# Reshaping a nanobody against an HNH endonuclease family protein

The starting design is a nanobody modelled against an HNH endonuclease family protein from Weissella confusa, resting on a largely hydrophobic surface of strands and helices. Every structure and reported effect comes from a computed prediction rather than a measurement.

Target sequence: MCLKSFTIKSWQKNQSETMLPNNLQKIHYEHILPENPKSGSEWMKDFPDDTTREHLTKTLGNATLLIGSKNEKLGNKEFSDKREIYKTSSLIENRRLAENKRWTTKEIKKRSVLLAEQFVKLYK

Starting nanobody: QVQLVESGGGLVQPRGSLRLSCAASGFTFNILSVSWYRQAPGKEREMVSTIFVLFRLRNYSDSVKGRFTISRDNAKNTVYLHMNSLKPEDTAVYYCNAQLMSGSPWGQGTQVTVSS

Numbering is sequential along each chain, with no antibody scheme. The binder's CDR2 makes most of the contacts, reaching target I27, Y29, L65 and L91 as well as the helix bearing F119 and L122. In CDR1, L32 lies against target Y29 and hydrogen-bonds to it through the backbone, while M101 in CDR3 meets target K58 and L60. This design is the first running best.

## Variant 1: positions 30, 53 and 55

Changing N to F at position 30, V to F at 53 and F to W at 55 leaves the binder's predicted hold on the target tighter. N30 has no stable partner, whereas F30 sits against target L60, A116 and F119, a nonpolar patch suited to an aromatic ring. F53 only grazes target F119, which V53 rests on, along with L122 and Y123. W55 keeps target L65 but trades L91 and E93 for Y29 and T64.

The pose moves, and binder S33 gains a hydrogen bond to target Y29. No substitution can take the credit alone, and all three carry forward.

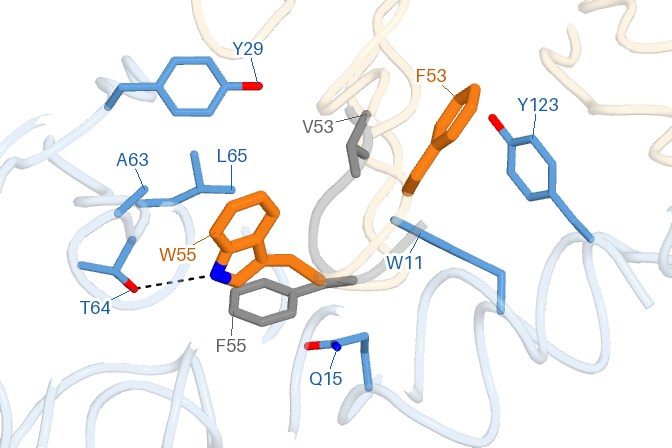
F55W and V53F near target Y29, T64, L65 and Y123, with old side chains gray, new ones orange and target residues blue. In every panel, a dashed line is a polar contact in that particular model; a bond that most other predictions lack is treated as absent in the text.

## Variant 2: position 31

Substituting I to P at position 31 should make binding no different. Both residues merely brush target F119 and Y123, suggesting that this CDR1 side chain contributes little. Binder F30 loses target A116 at no evident cost. I31 stays.

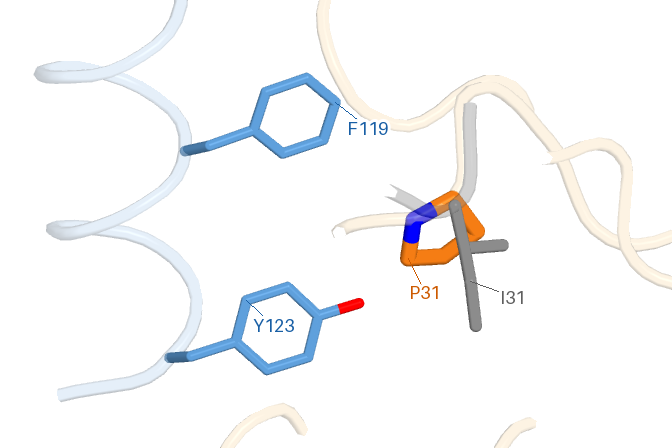
I31P beside target F119 and Y123.

## Variant 3: positions 30, 55 and 58

Swap F to S at position 30, W to F at 55 and R to I at 58, and the design ends up a weaker predicted binder. Small, polar S30 gives up the ring's contacts with target L60, A116 and F119. F55 returns to target L65, L91 and E93, and I58 loses the arginine's contact with target W11. The pose also changes. Uncovering the hydrophobic patch is a plausible cause, but the substitutions cannot be separated, and none is kept.

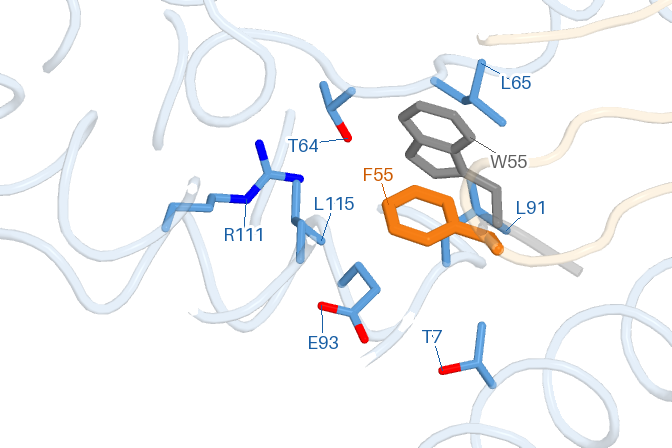
W55F among target T64, L65, L91 and E93.

## Variant 4: positions 31, 55 and 58

With I to Y at position 31, W to M at 55 and R to S at 58, the modelled interaction suffers. The variant has no reliable placement, so its contacts are unknown. It removes the tryptophan ring that lies on target Y29, T64 and L65 and the arginine that touches target W11. Either loss, or the added bulk at 31, could matter. The running best stands.

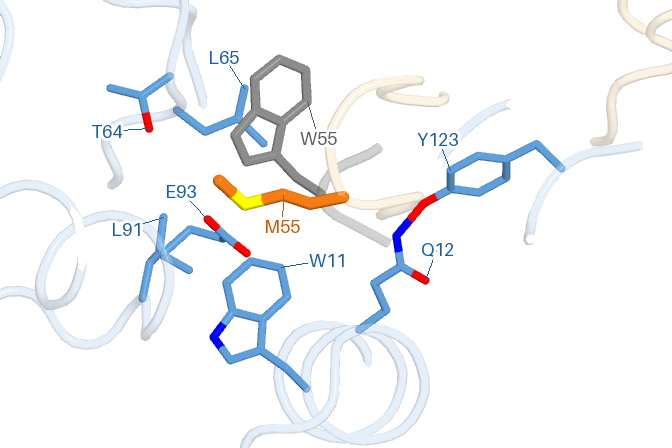
W55M with target T64, L65, L91 and E93.

## Variant 5: position 32

On changing L to V at position 32, predicted engagement of the target wanes sharply. In the running best, this CDR1 leucine bridges target Y29 and F119; with valine, the model finds no convincing pose. Valine is also hydrophobic, but shorter and branched closer to the backbone, so it probably cannot span the two rings. L32 is retained.

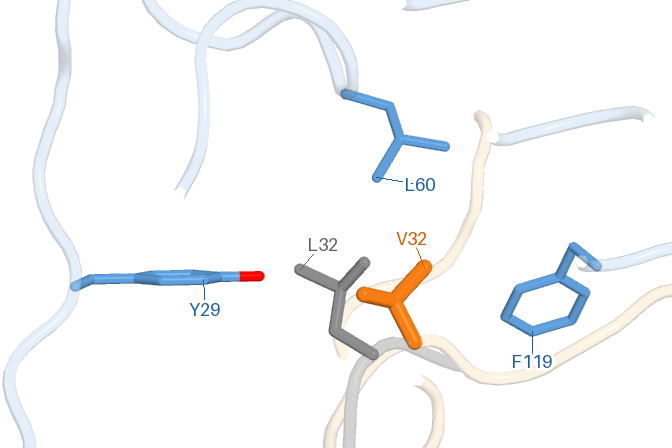
L32V with target Y29, L60 and F119.

## Variant 6: position 29

Changing F to Y at position 29 leaves the computed hold about as it was. Binder F29 only skims target F119 in this pose, and the tyrosine finds no lasting partner, so little seems to be at stake. Binder L32 regains its backbone hydrogen bond to target Y29 without a clear benefit. F29 remains.

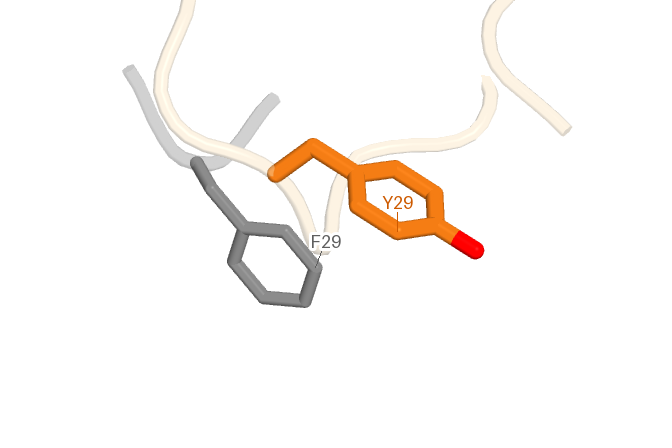
F29Y, with no target residue close enough to be drawn.

## Variant 7: position 31

Introducing I to V at position 31 is expected to make binding no different. The pose adjusts, but valine makes the same glancing contact with target F119 and Y123. As with proline, the position seems to tolerate a compact nonpolar replacement. The substitution is not adopted.

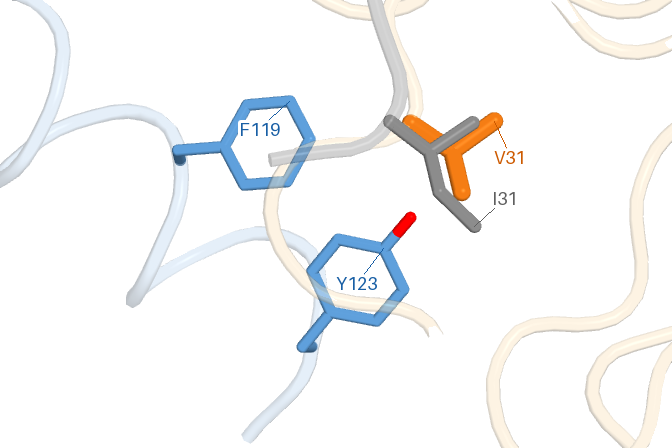
I31V beside target F119 and Y123.

## Variant 8: position 101

Swap M to P at position 101, and the model predicts a stronger binder. M101 touches target T59 and L60, while P101 keeps only L60. The binder resettles, bringing its F29 onto target F119 and Y123 and its F53 onto target L122, although W55 leaves target Y29. Proline restricts the backbone, so it may hold CDR3 in a shape that lets the other loops sit better. P101 joins the running best.

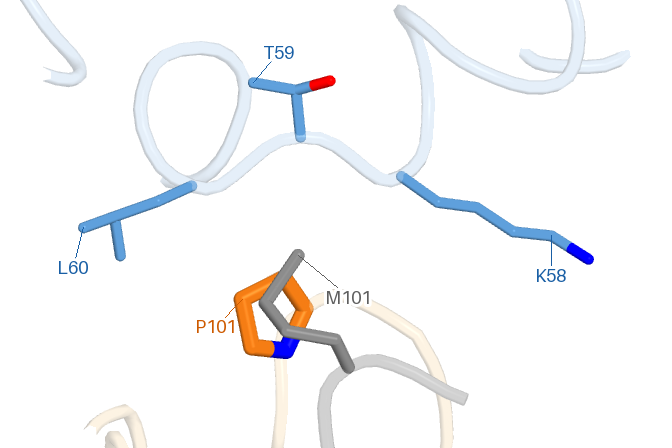
M101P next to target K58, T59 and L60.

## Variant 9: positions 32, 99 and 101

Combining L to V at position 32, Q to P at 99 and P to Q at 101 makes the predicted interaction suffer badly. No trustworthy pose emerges. The replaced residues contact target Y29 and F119 (binder L32), Y29 (binder Q99) and L60 (binder P101). Valine at 32 is very damaging alone and may be enough to explain this, so the CDR3 substitutions cannot be judged. All three are dropped.

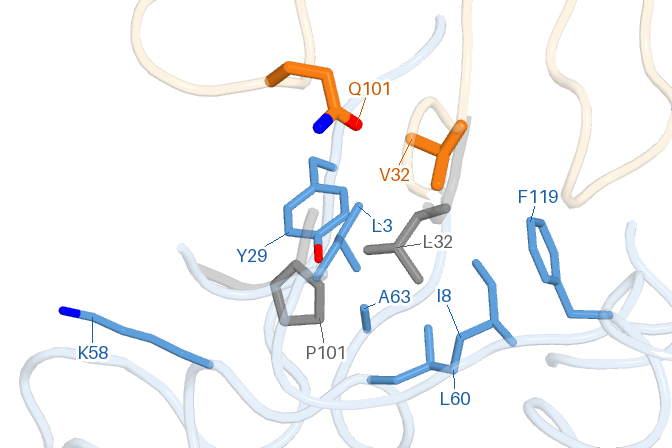
L32V and P101Q near target Y29, K58, L60 and F119.

## Variant 10: positions 52, 54 and 58

With F to D at position 52, L to A at 54 and R to H at 58, modelled engagement falls steeply. The complex is too uncertain to yield new contacts. In the running best, F52 covers target I27 and L65, L54 meets target L115, Q118 and F119, and R58 forms a salt bridge with target E17. A charge facing nonpolar residues, a shortened side chain and a disrupted ion pair could each contribute. None carries forward.

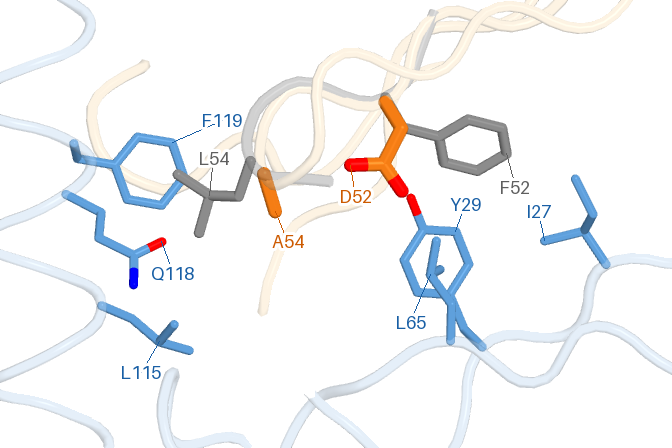
L54A and F52D laid onto the earlier design's pose, with target I27, L65, L115, Q118 and F119.

## Variant 11: position 52

Changing F to I at position 52 leaves the predicted hold essentially unchanged. Isoleucine covers the same target I27 and L65, suggesting that an aromatic ring is unnecessary here. As the pose shifts, binder W55 gains target E93, while binder F53 loses target L122, L54 loses target L115, and S33 loses its hydrogen bond to target Y29. F52 stays.

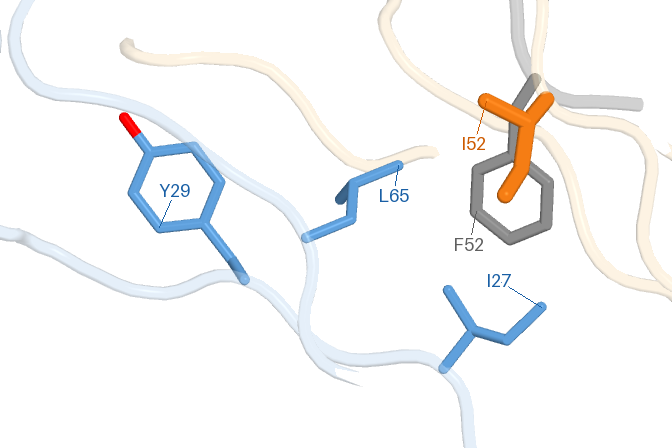
F52I with target I27, Y29 and L65.

## Variant 12: position 52

Putting in F to L at position 52 should make binding tighter. Leucine keeps target L65 and exchanges I27 for L91, and the repositioned binder brings framework M47 onto target L24. As with isoleucine, binder W55 gains target E93 and the S33 hydrogen bond goes, but this time F53 and L54 keep their helix contacts. Leucine's branching may simply fit better than that of its isomer. L52 enters the running best.

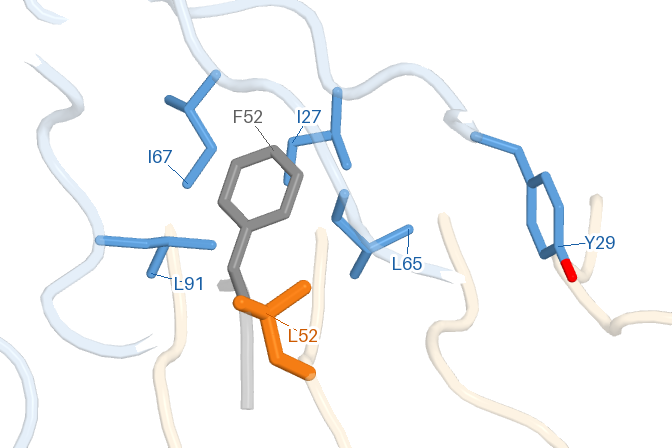
L52 replacing F52 among target I27, L65, I67 and L91.

## Variant 13: position 100

Swap L to Y at position 100, and the result is expected to be a weaker binder. Both CDR3 side chains hardly reach target Y29, and binder L52 even gains target I27. The contacts do not explain the decline. L100 is kept.

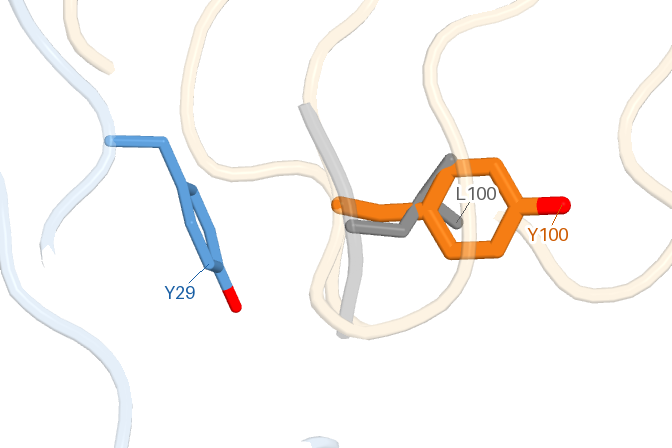
L100Y near target Y29.

## Variant 14: position 54

With L to D at position 54, the computed interaction suffers severely. The leucine nestles against target L115, Q118 and F119, whereas the aspartate variant cannot be placed with confidence. Burying a carboxylate on this mostly nonpolar helix face would probably cost hydration with little in return. L54 stays.

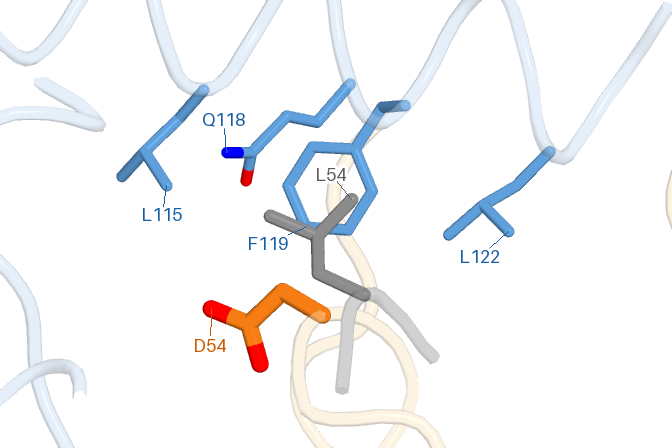
L54D with target L115, Q118, F119 and L122.

## Variant 15: position 29

On changing F to W at position 29, predicted engagement wanes. Binder F29 now sits against target F119, V120 and Y123, while tryptophan only brushes F119 and Y123. New contacts elsewhere, including a backbone hydrogen bond from binder P101 to target Y29, do not compensate. The larger ring probably fits this spot poorly; the neutral tyrosine result comes from a pose in which the position was scarcely engaged. F29 is retained.

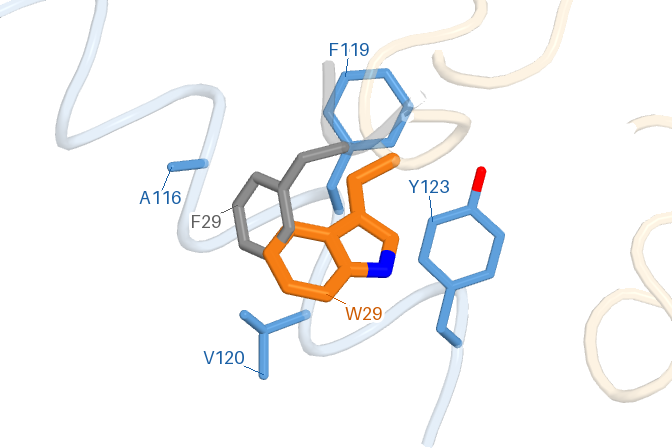
F29W with target A116, F119, V120 and Y123.

## Variant 16: position 33

Changing S to D at position 33 leaves the predicted hold far looser. Serine makes only slight contact with target L65, yet the aspartate variant has no dependable pose. A larger, charged group may be hard to accommodate beside that leucine, though the sparse contacts leave this uncertain. S33 remains.

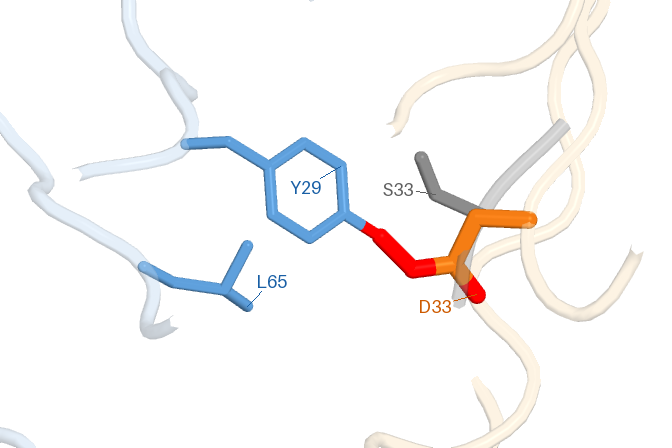
S33D near target Y29 and L65.

## What this target wants from a binder

The best design overall is variant 12, which carries N30F, F52L, V53F, F55W and M101P. It is predicted to bind far better than the start, with moderate confidence in the modelled interface.

Final nanobody: QVQLVESGGGLVQPRGSLRLSCAASGFTFFILSVSWYRQAPGKEREMVSTILFLWRLRNYSDSVKGRFTISRDNAKNTVYLHMNSLKPEDTAVYYCNAQLPSGSPWGQGTQVTVSS

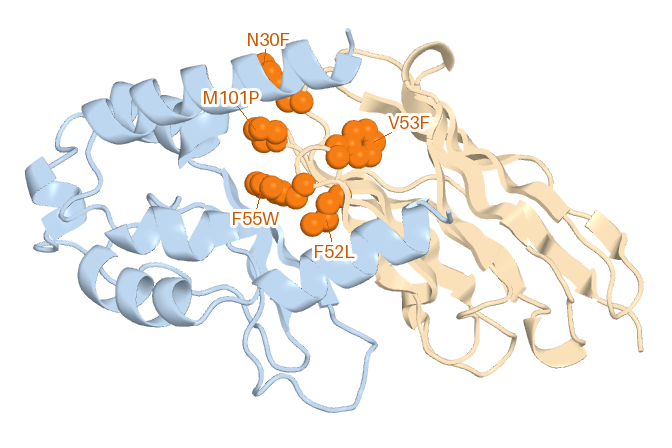
The whole final complex, with the target pale blue, the binder pale orange and side chains that differ from the start as orange spheres.

The predictions favor hydrophobic coverage of two neighboring target surfaces. On the helical side, around target F119, L122 and Y123, they favor phenylalanine at binder position 29 and leucine at 54. On the strand side, they favor leucine at 52, against target L65 and L91. Binder L32 links the two through target Y29, L65 and F119, and P101 rests on target Y29 and L60. Aromatic residues at 30, 53 and 55 also belong to the favored interface, although their benefit is seen only as a group.

Position 31 tolerates valine or proline without gain. The predictions argue against shortening L32 to valine, placing aspartate at 33 or 54 and probably 52, and enlarging position 29 to tryptophan or 100 to tyrosine.